A histidine on a β-strand, surrounded by aliphatic and acidic residues, marked the binding site on the transcription factor Pcc1 from Stramenopiles. Every structure and binding outcome reported here was computed, not measured.

Target: MSATHPYECDISLAFPEAVDAAYALETLRVDAELQPDKITRTLAVEGTNLVVHFEATEIRLLRAAVSSFYDMGLLVARTLLEFKE

Starting antibody Fv: VH: DVQLQESGPSLVKPSQTLSLTCSVTGDSVARNLWSWIRKFPGNRLEYMGYVFSRTLRKYNPSLKSRISITRDTSKNQYYLDLNSVTTEDTATYYCANSYLEYWGQGTLVTVSA VL: DIVLTQSPATLSVTPGNSVSLSCRASQSIRSNLHWYQQKSHESPRLLIKAASQLVSGIPSRFSGSGSGTDFTLSINSVETEDFGMYFCQQIKNFPSTFGGGTKLEIK

Predicted starting complex, target first:
Amino acid sequence: MSATHPYECDISLAFPEAVDAAYALETLRVDAELQPDKITRTLAVEGTNLVVHFEATEIRLLRAAVSSFYDMGLLVARTLLEFKE
Amino acid sequence: DVQLQESGPSLVKPSQTLSLTCSVTGDSVARNLWSWIRKFPGNRLEYMGYVFSRTLRKYNPSLKSRISITRDTSKNQYYLDLNSVTTEDTATYYCANSYLEYWGQGTLVTVSA
Amino acid sequence: DIVLTQSPATLSVTPGNSVSLSCRASQSIRSNLHWYQQKSHESPRLLIKAASQLVSGIPSRFSGSGSGTDFTLSINSVETEDFGMYFCQQIKNFPSTFGGGTKLEIK
Repeated sequence: MSATHPYECDISLAFPEAVDAAYALETLRVDAELQPDKITRTLAVEGTNLVVHFEATEIRLLRAAVSSFYDMGLLVARTLLEFKE
Repeated sequence: DVQLQESGPSLVKPSQTLSLTCSVTGDSVARNLWSWIRKFPGNRLEYMGYVFSRTLRKYNPSLKSRISITRDTSKNQYYLDLNSVTTEDTATYYCANSYLEYWGQGTLVTVSA
Repeated sequence: DIVLTQSPATLSVTPGNSVSLSCRASQSIRSNLHWYQQKSHESPRLLIKAASQLVSGIPSRFSGSGSGTDFTLSINSVETEDFGMYFCQQIKNFPSTFGGGTKLEIK
């Protein structure tokens, strides 16, 4: 448990193929955290899943980061579907 | 430029716990997903499991509750503990990153009385 | 678990000739397959990811094809440094699994 970032959350986004998860990772990691001393975000590919770990000093920052991540994840998913067509 | 290196005993007695360390340079253990893989005599590879965060770890069901993968971000290391070993656990053990793009050199562990 | 069956177990070839190695999955894994090379006393080396994507730094004589259940690794004009073991790996379902390997040896 991190004493400086007590609020944490793991998220997993499933994709049909590992290349889709890798594309999502590359696309989403371009976004820099605006407050790195208060919130951190770690991304990795596990099989065909994009996994994300958030740690935050405040619950409201965690909630906002998670919400923003789902919004961006949906956009990435729509882009992947368009390119496969 | 990412490098991984396994360390630990080369001989373990049956029923003991096999404990290995992976030392990582060129990347942070806190920022990635880290795996253990083993290769049995006869060239059979087995994916053992991974650690990603304090709360997200996943283990091959074939190892049941015998396996634990942990990390120490201050030392930039992660670990394999395999309990109650038998001679069937004799293998070369590798640590690797999430895409299995960077592998350690491998360490042969023999389980023998 | 998804079983990967590699064939042949051993493939003998004269340098300069081309070869194809087979990996067959027990169920569809779409394109979720990696290929590795492992030479004696070395760790595995990733060659191809996602069935057909050549990894940076790997010679272009290596290529991968297939999807679903049937996959092929091809080596055009085999060189002496290519001899060793070749493994496929599925990453569709946890736990990830590997094929039994194909040994490429000099004829």

Antibody residues carry H: (heavy) or L: (light) and are numbered sequentially along each chain; unprefixed residues belong to the target. Each design was built on and compared with the template, the best sequence up to that point.

## Design 1

H:T55Y with L:I91T was predicted to bind far more weakly. H:Thr55 in CDR-H2 had hydrogen-bonded to Asp10, and L:Ile91 in CDR-L3 had rested against Ala18. No reliable complex emerged, so the effects of added bulk and added polarity could not be separated.

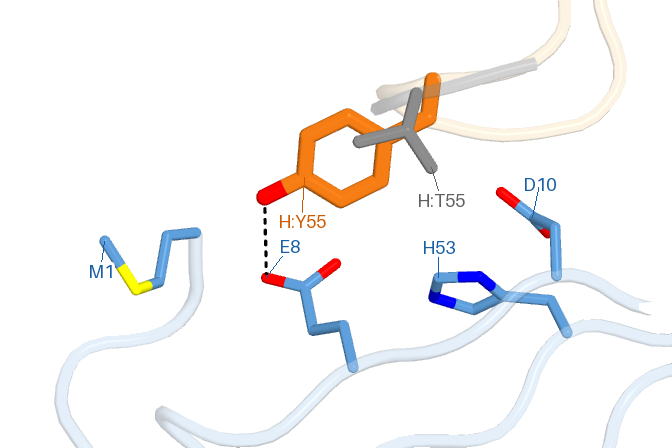
H:T55Y near Glu8, Asp10 and His53, with the old side chain gray, the new one orange and target residues blue. Each close-up shows one of several predicted models, with close polar atoms joined by dashes; the text goes by what most predictions agree on, which may be fewer bonds.

## Design 2

H:Y99W and L:N32Y also sharply weakened predicted binding, leaving the pose uncertain. H:Tyr99 in CDR-H3 had lain against Val45, while L:Asn32 in CDR-L1 had touched Thr48 and hydrogen-bonded to the Pro16 and Ala18 backbone. Either larger ring may have crowded the interface.

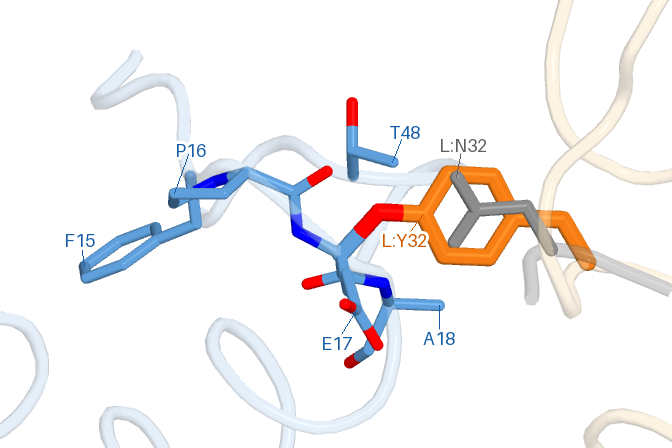
L:N32Y beside Pro16, Glu17, Ala18 and Thr48.

## Design 3

With L:S31Y and L:N32G, the antibody was predicted to bind more weakly. L:Tyr31 kept the backbone hydrogen bond to Glu17 and added packing, but L:Gly32 lost the bonds to Pro16 and Ala18. That loss plausibly outweighed new polar contacts from H:Tyr50 and H:Lys58 to Glu46.

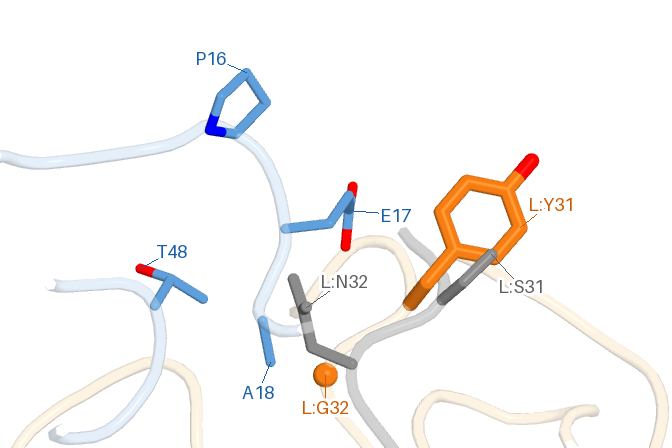
L:S31Y and L:N32G with Pro16, Glu17, Ala18 and Thr48.

## Design 4

H:K58N plus L:A50V left predicted binding essentially unchanged. The CDR-H2 lysine had only grazed Glu46, and asparagine made no lasting contact. In CDR-L2, valine reached Ala18 as well as Val19, without evident benefit.

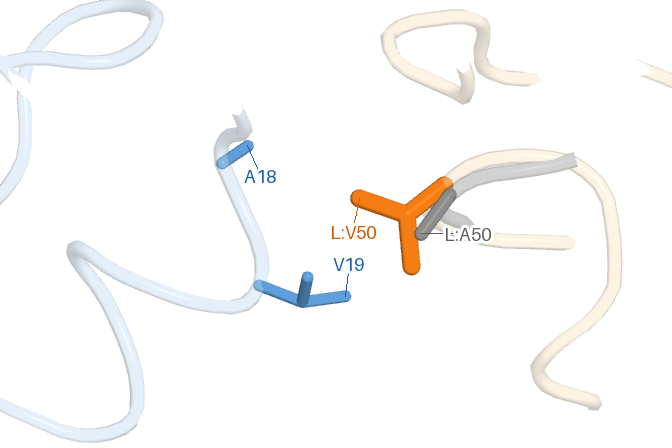
L:A50V next to Ala18 and Val19.

## Design 5

The combination of H:L56N, H:Y99S and L:I91V was predicted to bind more tightly and became the template. All three mutations reduced direct packing: H:Asn56 only brushed Val51, H:Ser99 left Val45, and L:Val91 scarcely met Ala18. Meanwhile, H:Leu33 in CDR-H1 gained contact with Ala44. Less bulk may have let the antibody settle better, but the contacts did not clearly explain the gain.

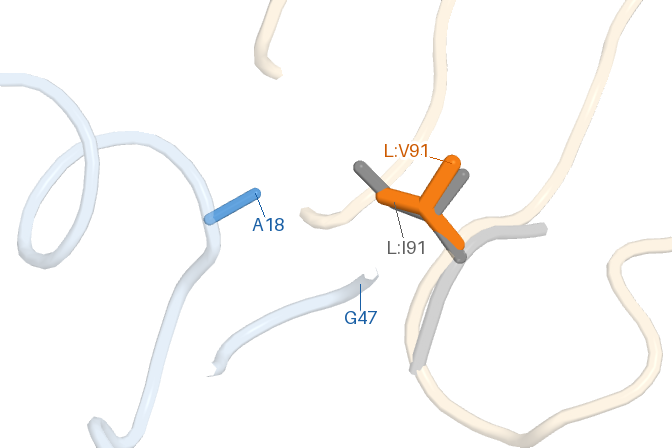
L:I91V near Ala18 and Gly47.

## Design 6

H:F52I, H:R54Y and L:S31K gave much weaker predicted binding and no dependable pose. In CDR-H2, H:Phe52 had covered the strand surface at Thr42–Ala44 and Val51–His53, and H:Arg54 had formed a salt bridge with Glu8. Losing the ring or the charge could have been responsible, as could lysine near the Glu17 loop.

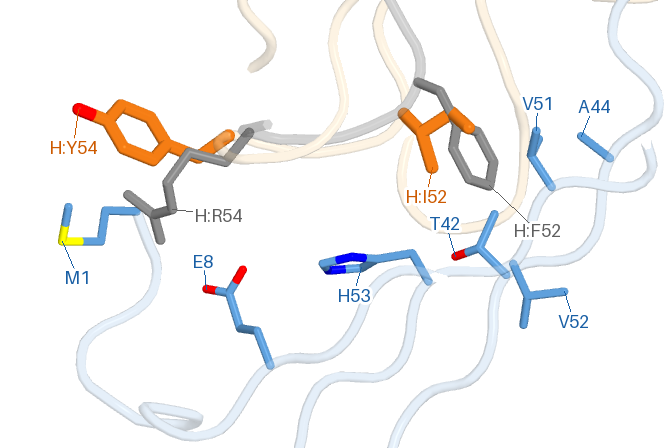
H:F52I and H:R54Y with Glu8, Thr42, Ala44, Val51 and His53.

## Design 7

The design carrying H:A30L, H:L33W and L:F94A was predicted to bind far more weakly, and could not be placed with confidence. H:Ala30 and L:Phe94 had been marginal contacts, whereas H:Leu33 had fitted against Ala44 and Glu46. Tryptophan may have been too large there.

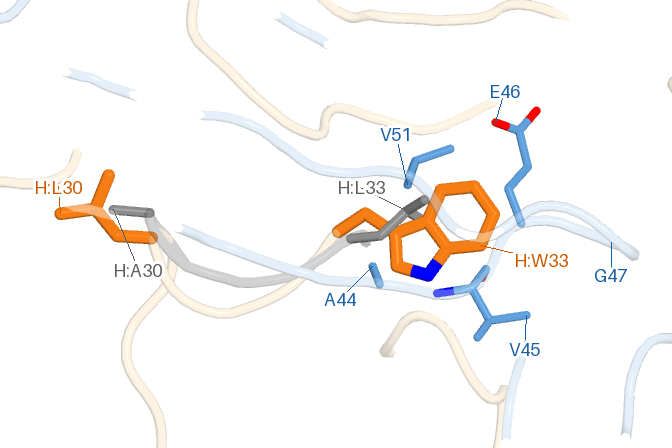
H:A30L and H:L33W with Ala44, Val45, Glu46 and Val51.

## Design 8

Predicted binding fell steeply with H:R54Y and L:F94N. Neither new residue held a contact with the target. Because L:Phe94 had only skimmed Glu46, the lost salt bridge from H:Arg54 to Glu8 seemed the likelier cause.

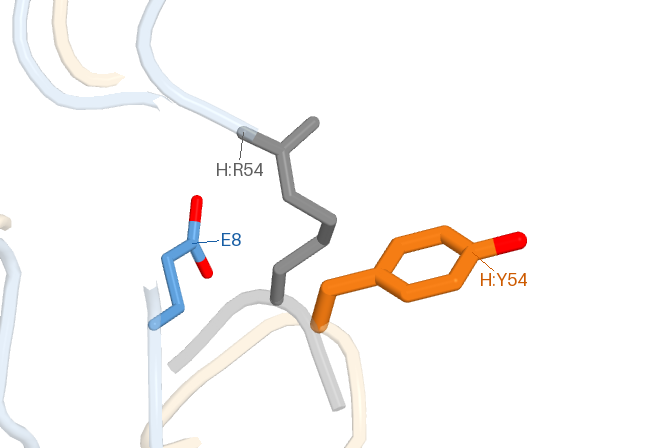
H:R54Y and Glu8.

## Design 9

H:Y50S with L:V91L was predicted to bind more weakly. Serine in CDR-H2 exchanged ring packing on Glu46 for a hydrogen bond, L:Leu91 leaned on Gly47, and H:Leu33 lost Ala44. The new contacts apparently failed to replace the lost packing.

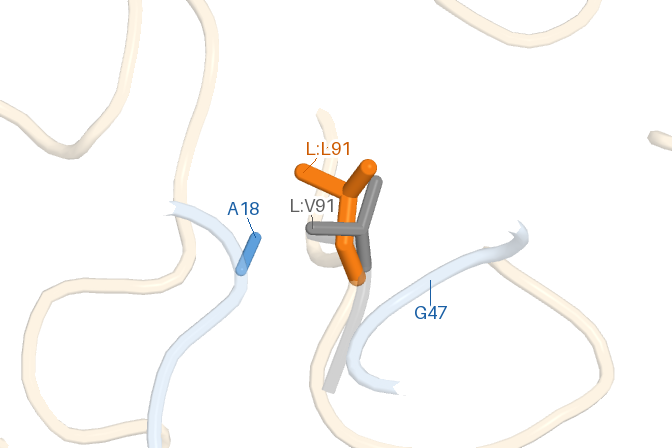
L:V91L beside Ala18 and Gly47.

## Design 10

H:A30F, H:Y50R and H:R54N together were predicted to bind much more weakly. H:Phe30 reached Thr40 and Glu55, and both H:Arg50 and H:Lys58 paired with Glu46. However, H:Asn54 lost Glu8, H:Thr55 lost Asp10, and H:Phe52 lost Leu43, suggesting that charge pairs at Glu46 could not compensate for a loosened CDR-H2.

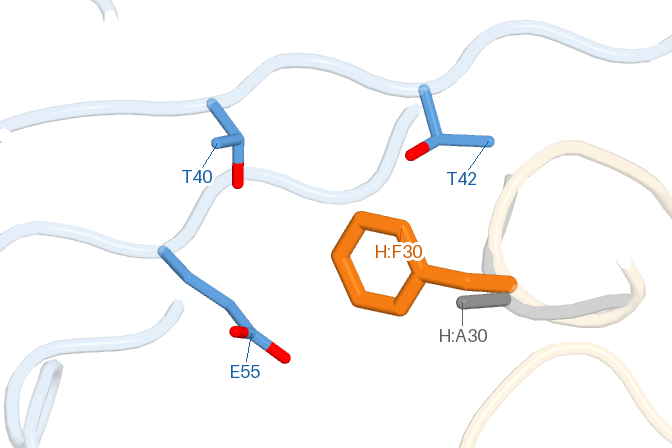
H:A30F with Thr40, Thr42 and Glu55.

## Design 11

Introducing H:R54K, L:R30G and L:V91I made little difference to predicted binding. Lysine preserved the Glu8 salt bridge, consistent with a need for positive charge there. L:Gly30 gave up packing on Pro16 and Glu17, while L:Ile91 regained Ala18 and other CDR-L1 residues added hydrogen bonds to Glu17.

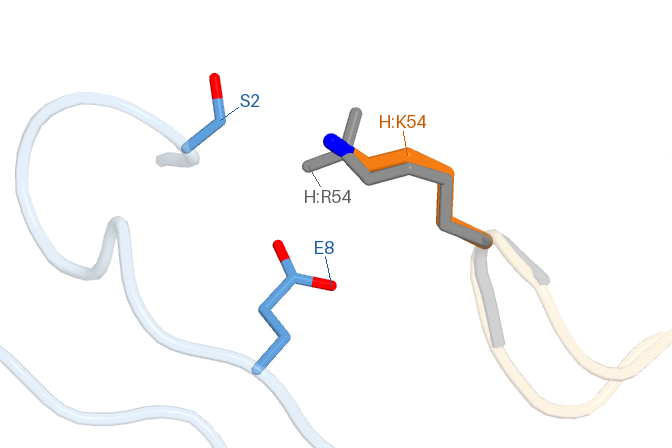
H:R54K near Ser2 and Glu8.

## Design 12

L:S31G with L:N32D was predicted to bind more tightly, and both mutations entered the template. Glycine retained the backbone bond to Glu17, which needs no side chain. L:Asp32 kept the bond to Ala18 but lost that to the Pro16 backbone, which L:Lys92 in CDR-L3 took over. Like charges now lay close together, L:Asp32 by Glu17 and L:Arg30 by Lys84, so the contacts explained the gain only partly.

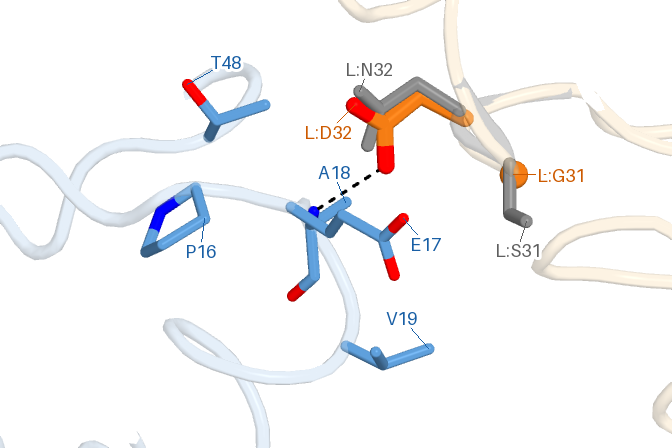
L:S31G and L:N32D with Pro16, Glu17, Ala18 and Thr48.

## Design 13

Adding H:N56T, L:G31E and L:D32N gave a design predicted to bind far more weakly. H:Thr56 gained a hydrogen bond to Asp10 and L:Asn32 recovered the one to Pro16, but L:Lys92 lost its own. L:Glu31 placed a carboxylate near Glu17. Repulsion may have contributed, although L:Asp32 had been tolerated beside the same residue.

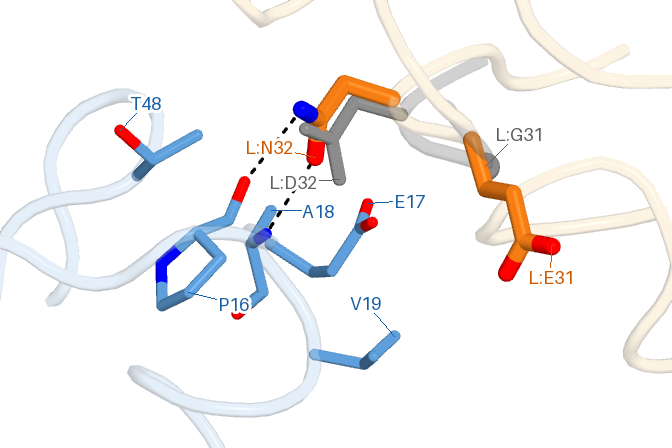
L:G31E and L:D32N with Pro16, Glu17, Ala18 and Thr48.

## Design 14

Much weaker binding was predicted for H:L33I, H:F52W and L:G31H. Isoleucine kept the leucine's contacts, and histidine added packing and a hydrogen bond at Glu17. H:Trp52, however, no longer lay against Leu43 or Ala44, and H:Ser53 lost its bond to Asp10. The larger ring probably fitted the strands less well.

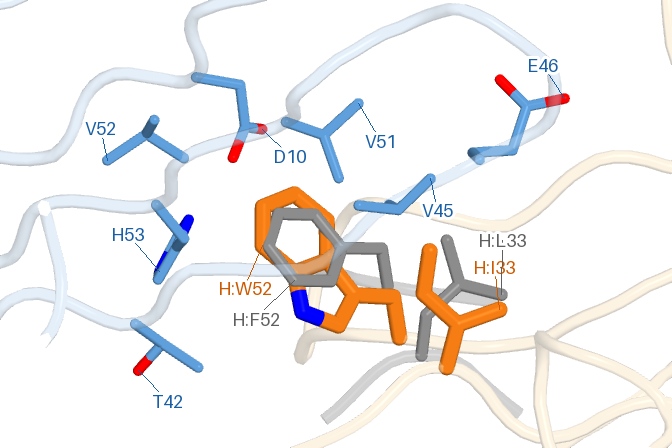
H:L33I and H:F52W with Asp10, Thr42, Glu46, Val51 and His53.

## Design 15

With H:R31D, L:R30K and L:F94Y, predicted binding stayed about level. H:Asp31 and L:Tyr94 remained as peripheral as their predecessors. L:Lys30 still lay against Glu17 but shed both the arginine's salt bridge to it and the closeness to Lys84, changes that may have cancelled.

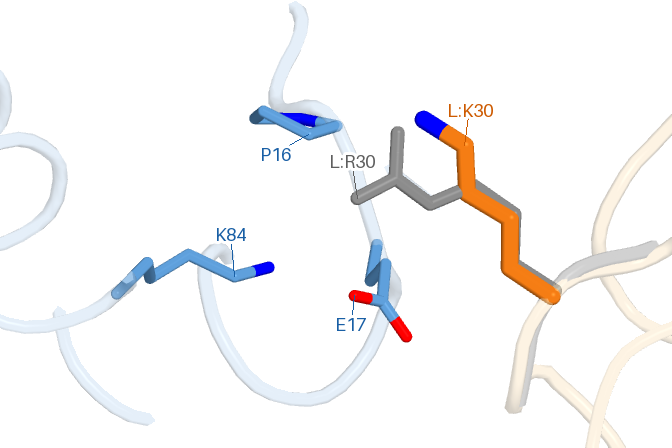
L:R30K with Pro16, Glu17 and Lys84.

## Design 16

L:D32N and L:K92Y were together predicted to bind more weakly. Asparagine kept the Ala18 bond and replaced the like-charge contact at Glu17 with a hydrogen bond. Yet L:Tyr92 lost the bond to Pro16, and L:Arg30 lost its Glu17 salt bridge. The template's aspartate and lysine may have worked as a pair.

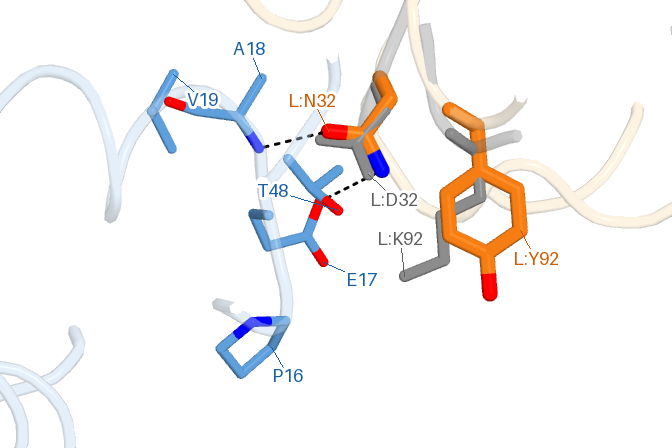
L:D32N and L:K92Y with Pro16, Glu17, Ala18 and Thr48.

## Design 17

H:L33N combined with H:S53H was predicted to bind far more weakly and yielded no trustworthy pose. H:Leu33 had supplied nonpolar contact with Ala44 and Glu46, while the small H:Ser53 had bonded to Asp10 and tucked against the target's His53. Either added polarity or added bulk could have disrupted this fit.

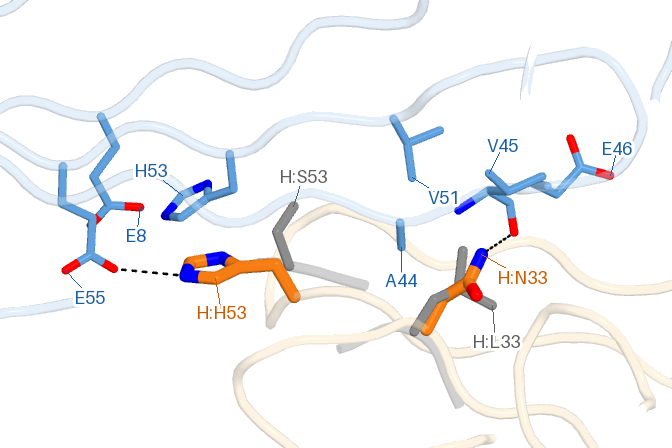
H:L33N and H:S53H with Glu8, Ala44, Glu46 and the target's His53.

## Overall result

Design 12 was the best overall, carrying H:L56N, H:Y99S, L:S31G, L:N32D and L:I91V. It was predicted to bind far more tightly than the starting antibody, with a confidently modelled interface.

Final sequence: VH: DVQLQESGPSLVKPSQTLSLTCSVTGDSVARNLWSWIRKFPGNRLEYMGYVFSRTNRKYNPSLKSRISITRDTSKNQYYLDLNSVTTEDTATYYCANSSLEYWGQGTLVTVSA VL: DIVLTQSPATLSVTPGNSVSLSCRASQSIRGDLHWYQQKSHESPRLLIKAASQLVSGIPSRFSGSGSGTDFTLSINSVETEDFGMYFCQQVKNFPSTFGGGTKLEIK

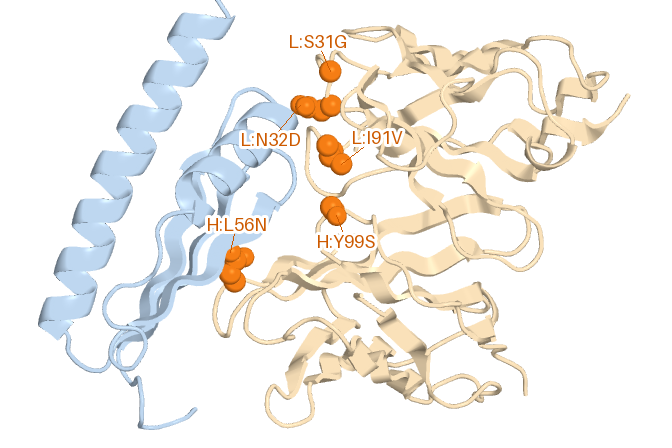
The final complex, with the target pale blue, the antibody pale orange and side chains that differ from the start as orange spheres.

## What the predictions favored

Mutations always came in groups, so preferences at single positions remained inferences. On the strands, the predictions favored H:Phe52 across Thr42–Ala44 and Val51–His53, arginine or lysine at H:54 facing Glu8, and the small hydroxyl residues H:Ser53 and H:Thr55 at Asp10. H:Leu33 and H:Tyr50 supplied packing around Glu46.

At Pro16–Ala18, they favored L:Gly31 with L:Asp32, supported by L:Lys92 and using hydrogen bonds that involved backbone atoms. Smaller or more polar residues at H:56, H:99 and L:91 were favored as a set, while L:30 and H:31 tolerated substitution.

The changes to avoid were neutralizing H:54, replacing H:Phe52 or H:Leu33, and putting bulky rings at H:53, H:55 or L:32. Each appeared only in designs predicted to bind far more weakly, and extra contacts elsewhere did not make up the difference.